# Designing a nanobody against a Rhizoctonia solani protein

The target is the mixed lineage kinase domain-containing protein of Rhizoctonia solani, or possibly one domain of it.

Target sequence: MDLGVPNEILGIVVAAARDIHKRSQDISVHRRQCTQMAQRCAELVNSLREQEDALENAKLREAVDELEGVLLKIRKKVFEWADLGRVKSFMRQEQVADDIDTFNGLLDTHINKFQILTSIELNRQQRKMDLYRQNDQEEMKEMLHKIIRSVDDLATAVGMRDDVPKLMQTIQEELKGEQPDTEKYQALRGGLDTLHVKTGILPPLTDRMIPNIWTRGNVH

Starting nanobody, numbered sequentially along the chain: QVQLQESGGGLVQAGGSLRLSCAGSGRTSILYTVAWFRQAPGKEREFVSSIELDGDDTVYRDSVKGRFTIARDNAANAVYLQMNSLKPEDTAVYYCAASRLFPPFDYWGQGTQVTVSS

Predicted structure:
Amino acid sequence: MDLGVPNEILGIVVAAARDIHKRSQDISVHRRQCTQMAQRCAELVNSLREQEDALENAKLREAVDELEGVLLKIRKKVFEWADLGRVKSFMRQEQVADDIDTFNGLLDTHINKFQILTSIELNRQQRKMDLYRQNDQEEMKEMLHKIIRSVDDLATAVGMRDDVPKLMQTIQEELKGEQPDTEKYQALRGGLDTLHVKTGILPPLTDRMIPNIWTRGNVH
Amino acid sequence: QVQLQESGGGLVQAGGSLRLSCAGSGRTSILYTVAWFRQAPGKEREFVSSIELDGDDTVYRDSVKGRFTIARDNAANAVYLQMNSLKPEDTAVYYCAASRLFPPFDYWGQGTQVTVSS
């Protein structure tokens, strides 16, 4: 038995989980969530490798085949996100977050179908993901402020015309939480005005046009 | 079911060389990374070097780059650390550790003492 050489059936899922983990280190937004997702992929592969002597089991073979499909899909997206620049990643960060949630759901389904992890282990993974989601969201606020204060970053955002309305919406949401006499408010306001002037796009939300939707149940 | 055994430690004069070996037994096919750590008296355990068993990518602590080389010997089912130009600050107990696809390092050897005298 050679050191670190998996059998042929497991080689693809081992390589995919490795690739996912290594590239997850390079993404610009939601890195903690993506790294935790990559860790979950590795834990599944490790569990299957512990059972490699039972690969003649039809259920184990099915689990490996289904996991391969999921991991290759995840790998494709992580490589795409890692190739985005910082500003482009920020402009598209909601899609990245939605895709991570979708992939975690696929992993949950696989884990439950084949009972690979205990309920305790799964709950620990979910608590870690919730913490990392919260921390990544705080970093998103910091990244927004860095982008709107940088001439080069804002120019890059202007060039991404299709994504500018979402950036404007994000700025407007942050303005709701800032006092008008603060430097943070003025910077957010200035960034919004620059985007409007440079692109000609009207901000999609205003205080008067946004109901208090964030309190839930007030939308008609 | 994975066991690691270090060997090759000892006493050597500054400027000398030692070669540590970490032999694996049991289901070593599940291992992905082998690493060397060291711990000097009164200090925290610290990373020295690692090798990924898929493709032989290596990492070194800055203070040992150019002096230490990690490599594997598939015929012996082992990983070794060649330590050249040894300095007194390299004195420590050296541990072999291994992990599955990612940390944590779940498998540890018992350690081997390396002492570098002036």

All structures here are computed, and each verdict rests on a prediction about the interface rather than on a measured affinity.

1. The first candidate makes R27H and T28I in CDR1. R27 forms salt bridges with target E52 and D53 and a hydrogen bond to the R49 backbone, while T28 rests against target L3 and pairs backbone to backbone with G4. Computed binding goes up sharply, and this becomes the baseline. H27 lies against target M1, E50 and E52, hydrogen-bonding to the last. I28 keeps the G4 pairing and also reaches D2. Binder L31 and N77 close in on L3, and binder L101 on R18. A snugger fit around the target's N-terminal loop probably outweighs the lost salt bridges, though neither mutation can be credited alone.

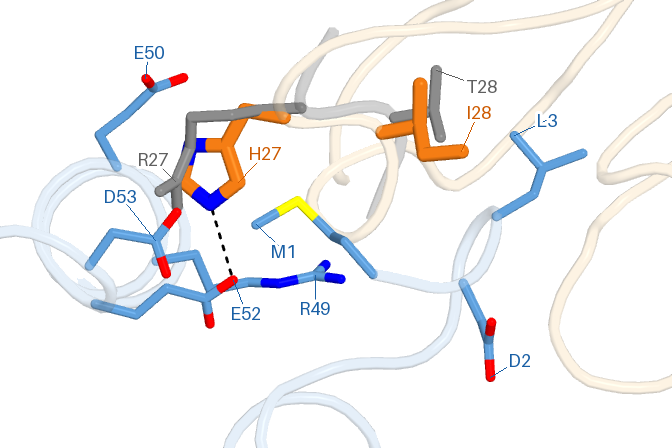
R27H and T28I beside target M1, L3, E52 and D53, with old side chains in gray, new ones in orange and target residues in blue. Each close-up shows one of several predicted models, with close polar atoms joined by dashes; the discussion ignores those that don't recur across predictions.

2. Y32E replaces a CDR1 tyrosine that leans on R18, in a target helix. The mutation is predicted to be neutral, so the baseline stands. E32 forms salt bridges with target R18 and R49, while binder L101 loses touch with A17. The charges are complementary, but their attraction may only repay the cost of desolvating them and giving up the ring.

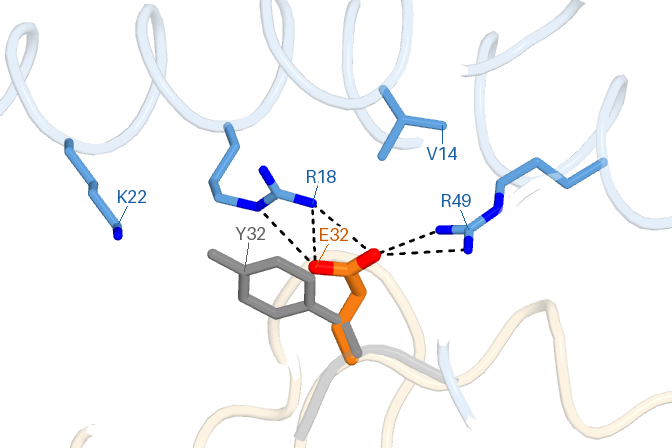
Y32E with target V14, R18, K22 and R49.

3. G55D puts an acid at a CDR2 position that has no steady contact with the target. The candidate is a far poorer predicted binder and cannot be placed reliably on the target. Contacts do not explain this; the loop may need a backbone conformation that glycine adopts most easily.

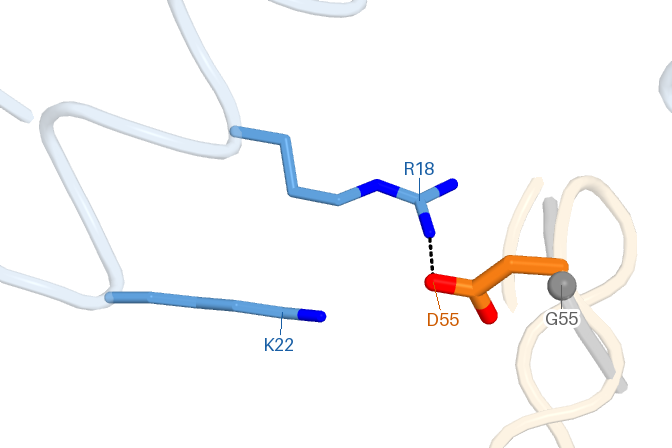
G55D with target R18 and K22.

4. S29Y enlarges a CDR1 serine that touches target M1, hydrogen-bonds to target E52 and uses its backbone to bond with R49. This is predicted to weaken binding greatly, and no trustworthy complex emerges. Serine seems to fill a tight polar niche with little room for an aromatic ring.

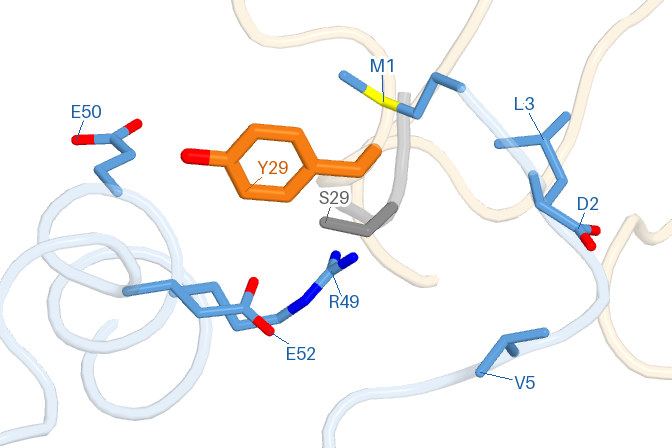
S29Y among target M1, R49, E50 and E52.

5. S29Q changes the same serine, together with F102H in CDR3, where the phenylalanine lies against target R18 and H21. Computed binding falls steeply, leaving the binding mode uncertain. Glutamine may be too long for the serine's niche, and histidine offers a less hydrophobic face than phenylalanine. Either could be responsible.

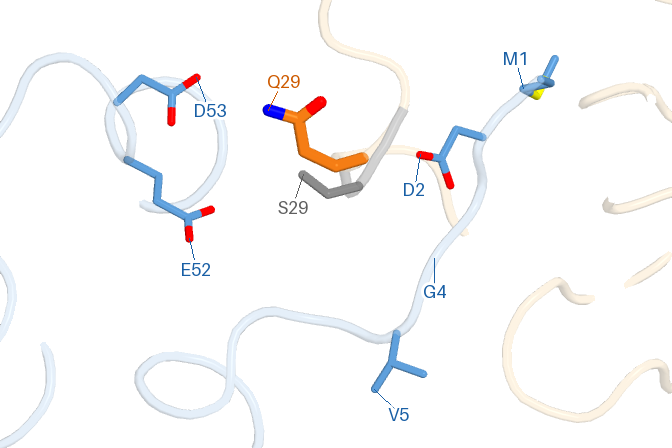
S29Q with target M1, D2, E52 and D53.

6. Next come I28T and V34M, both in CDR1. I28 contacts target D2 and L3 and pairs with the G4 backbone, whereas V34 has no stable contact. The pair is expected to hurt. T28 keeps the backbone pairing and touches M1 and L3, and M34 also reaches L3. However, binder L31 and N77 no longer press on L3, and H27 loses its hydrogen bond to target E52. The grip on the N-terminal loop appears to loosen, through either mutation or both.

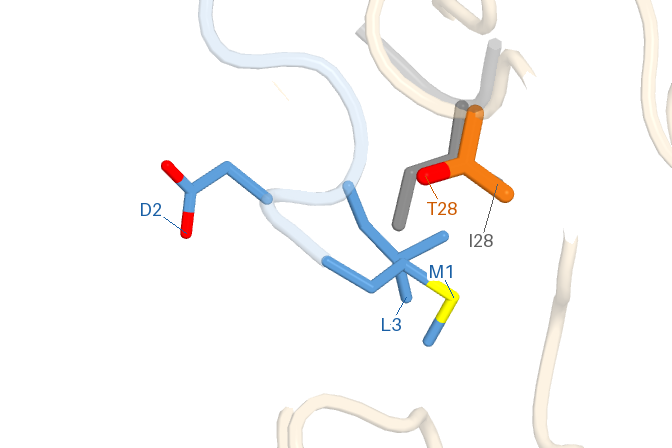
I28T with target M1, D2 and L3.

7. Y32E returns, now with D54Y in CDR2. Both original residues engage target R18, Y32 through packing and D54 through a salt bridge. This candidate is a better predicted binder and takes over as the baseline. E32 again bridges R18 and R49, and Y54 lies against R18. Binder F102 trades R18 for Q39 and A42, and the salt bridge from binder E52 to target K22 drops out. Since Y32E alone was neutral, D54Y seems to make the difference, at least alongside E32. R18 still has an acid and a ring as partners, but from swapped positions that may suit it better.

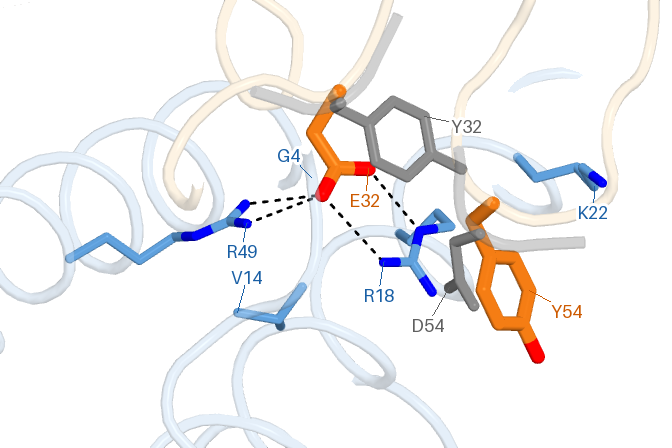
Y32E and D54Y with target R18, K22 and R49.

8. L31I in CDR1 is combined with R100H in CDR3. L31 touches target L3, and R100 runs along target N46 and forms a salt bridge with E50. The combination is predicted to be strongly deleterious, with no dependable docking. Histidine is shorter and mostly uncharged, so it probably cannot keep the salt bridge, and isoleucine's branching may fit L3 less well. Their contributions cannot be separated.

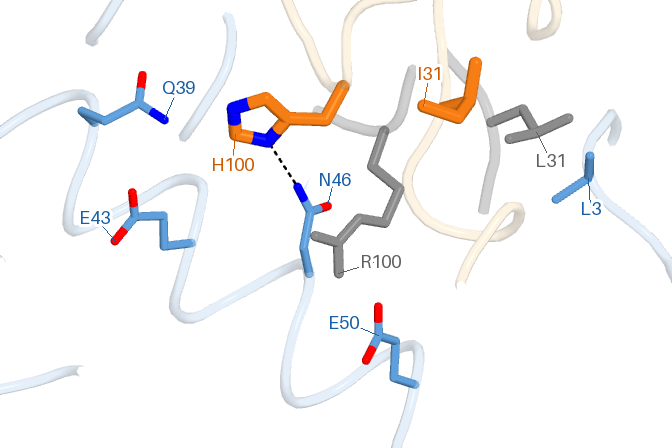
L31I and R100H with target L3, N46 and E50.

9. S29F and L31F put rings in place of the serine that meets target M1, R49 and E52 and the leucine that meets L3. Predicted binding is much weaker, and the nanobody's position is unresolved. Crowding at position 29 would agree with S29Y, although F31 may add to the damage.

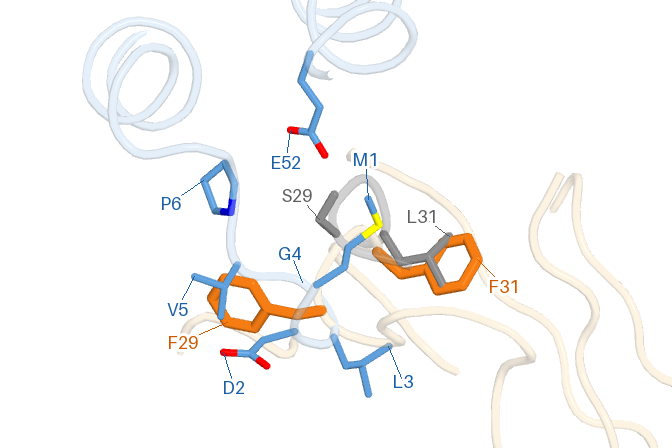
S29F and L31F laid onto the baseline's pose, near target M1, L3 and E52.

10. R100Q alters only the arginine that contacts target N46 and pairs with E50. Computed binding goes down. Q100 still touches both residues but makes no salt bridge, which suggests that the positive charge matters beyond simple contact with this helix.

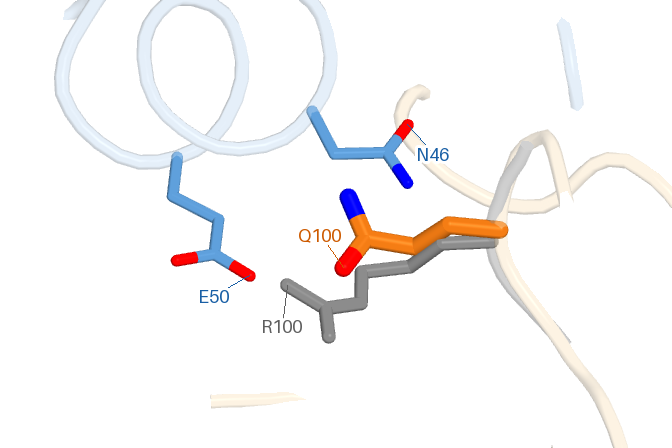
R100Q with target N46 and E50.

11. S29P and I30P change neighbours in CDR1: S29 hydrogen-bonds to target R49 and E52 and touches M1, and I30 lies along R49. The mutations are expected to hurt badly, and the model settles on no convincing arrangement. Consecutive prolines remove backbone NH groups and restrict the loop's shape, probably pulling it out of register with R49.

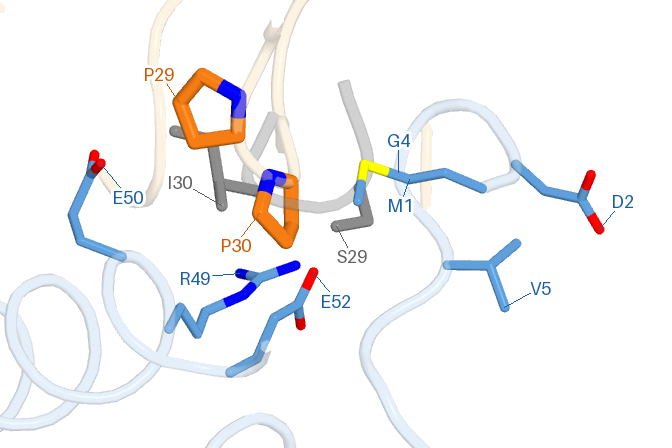
S29P and I30P overlaid on the baseline's pose, with target M1, R49 and E52.

12. S29H, at the serine beside target M1, R49 and E52, comes with L101N in CDR3. L101 sits against target A42 and V45, with its backbone bonded to N46. The result is a much poorer predicted binder whose placement is unreliable. Histidine may crowd position 29, while asparagine brings a polar amide to a hydrophobic patch; both are plausible causes.

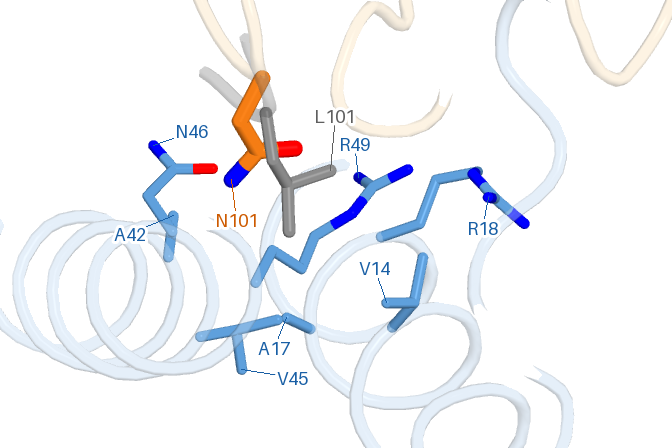
L101N laid onto the baseline's pose, with target A17, A42, V45 and N46.

13. H27R and I28T restore the starting residues. H27 contacts target M1 and E50 and hydrogen-bonds to target E52, and I28 covers M1, D2 and L3 while pairing with G4. The reversal is predicted to weaken binding. R27 touches target E52 and regains the D53 salt bridge, but the E52 hydrogen bond goes. T28 no longer reaches D2, and binder L31 leaves L3. As in the first candidate, close fit seems worth more here than charge pairing.

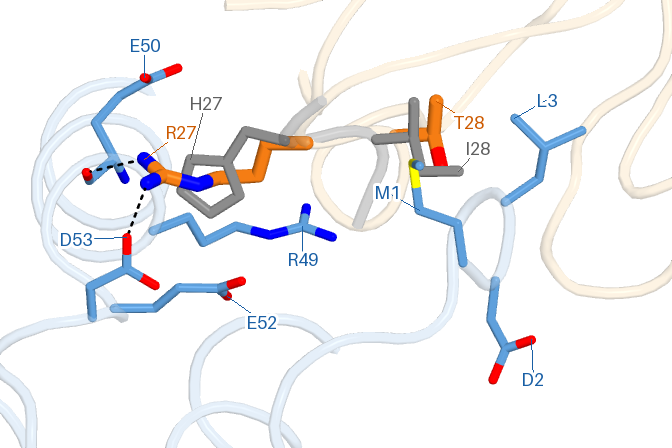
H27R and I28T with target M1, D2, L3, E52 and D53.

14. I28N changes just the isoleucine that covers target M1, D2 and L3 and bonds to the G4 backbone. Computed binding drops a long way, and no credible pose is found. Asparagine is similar in size but polar, so it is probably a poor partner for M1 and L3. Threonine, which keeps a methyl group and the β-branch, at least preserved the complex.

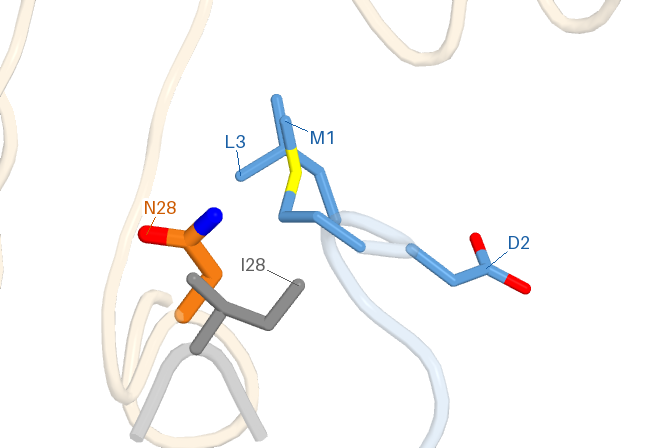
I28N with target M1, D2 and L3.

15. I30T shortens the CDR1 residue lying along target R49, and L53D charges a CDR2 leucine that rests on target L3 and G4. Together they are predicted to be highly deleterious, and the complex is left ill-defined. Both remove hydrophobic surface, and burying an acid against L3 could be especially costly, but this candidate does not tell them apart.

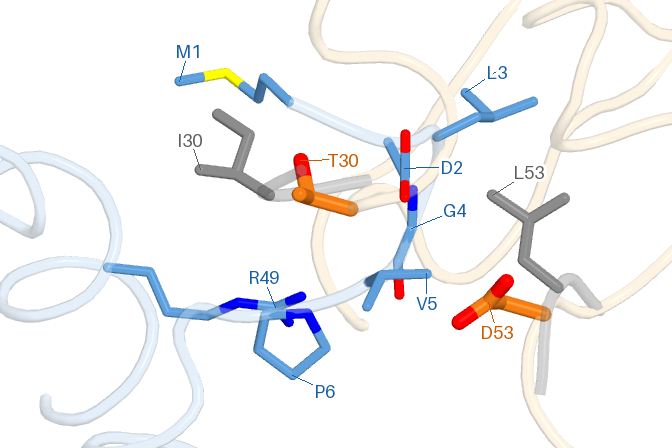
I30T and L53D superposed on the baseline's pose, with target L3, G4 and R49.

16. P103A replaces a CDR3 proline with no persistent target contact. It is predicted to strengthen binding and joins the baseline. A103 only grazes target N46, so the effect is probably indirect. Binder F102 regains R18 and exchanges its packing against Q39 for a backbone hydrogen bond to it, while L101 lets go of V45. Removing the proline may allow the loop to settle more comfortably against the helices.

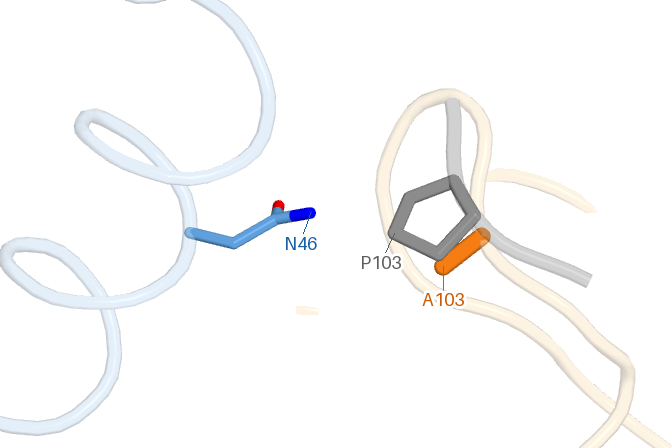
P103A with target N46.

17. I30L swaps the isoleucine against target R49 for its isomer. The mutation is expected to hurt. L30 contacts both R49 and E50, but framework residue N77 of the binder loses its hydrogen bond to the target's M1 backbone. The different branching may shift CDR1 and its neighbours enough to outweigh the added contact.

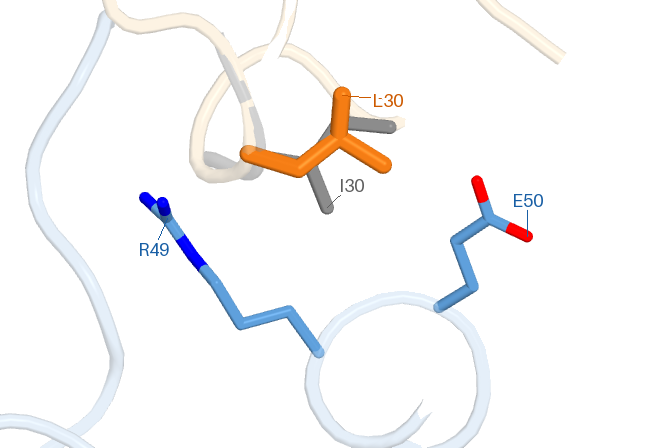
I30L with target R49 and E50.

18. I28V trims the residue that touches target D2 and L3 and pairs with G4, while R100F replaces the arginine at target N46 and E50. Computed binding goes down heavily, with no reliable geometry to inspect. Phenylalanine cannot form the salt bridge, and valine may cover the N-terminal loop less fully. The loss exceeds that from R100Q but cannot be assigned to one mutation.

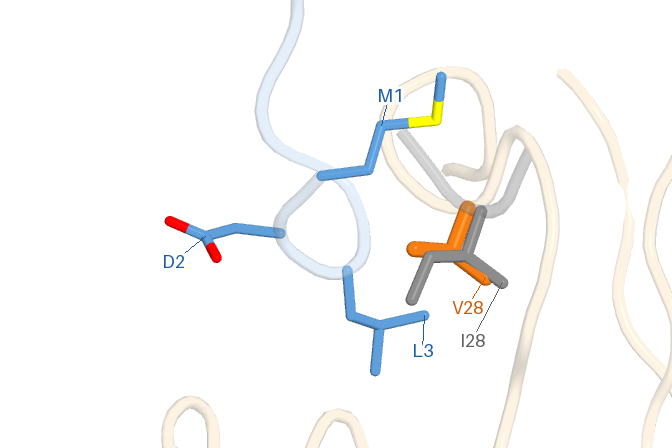
I28V laid onto the baseline's pose, with target M1, D2 and L3.

The best design is candidate 16, which carries R27H, T28I, Y32E, D54Y and P103A. It is a far better predicted binder than the starting nanobody, and its interface is modelled with confidence.

Final sequence: QVQLQESGGGLVQAGGSLRLSCAGSGHISILETVAWFRQAPGKEREFVSSIELYGDDTVYRDSVKGRFTIARDNAANAVYLQMNSLKPEDTAVYYCAASRLFAPFDYWGQGTQVTVSS

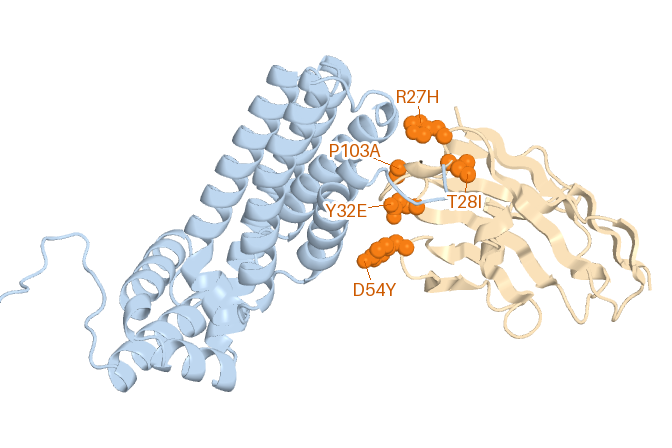
The final complex, with the target in pale blue, the binder in pale orange and side chains that differ from the start as orange spheres.

The predictions favor a close, largely hydrophobic fit around the target's N-terminal loop. Binder I28, L31 and L53 surround L3, and the framework's R72 and N77 hydrogen-bond to the loop's backbone. H27 with I28 is preferred to the original arginine and threonine. Position 29 appears to need a small hydrogen-bonding side chain beside target E52, since every candidate replacing its serine fares far worse, and isoleucine suits position 30 better than leucine.

On the helices, the predictions favor an acid at binder position 32, between target R18 and R49, combined with a ring at 54. They also favor a positive charge at 100 for target E50, and alanine over proline at 103. Hydrophobic L101 and F102 cover the surface around target A17, R18, H21 and A42, although their replacements are tested only in combination. The changes to avoid are bulk at 29, a polar amide at 28, paired prolines at 29 and 30, aspartate in place of G55 and loss of the charge at 100.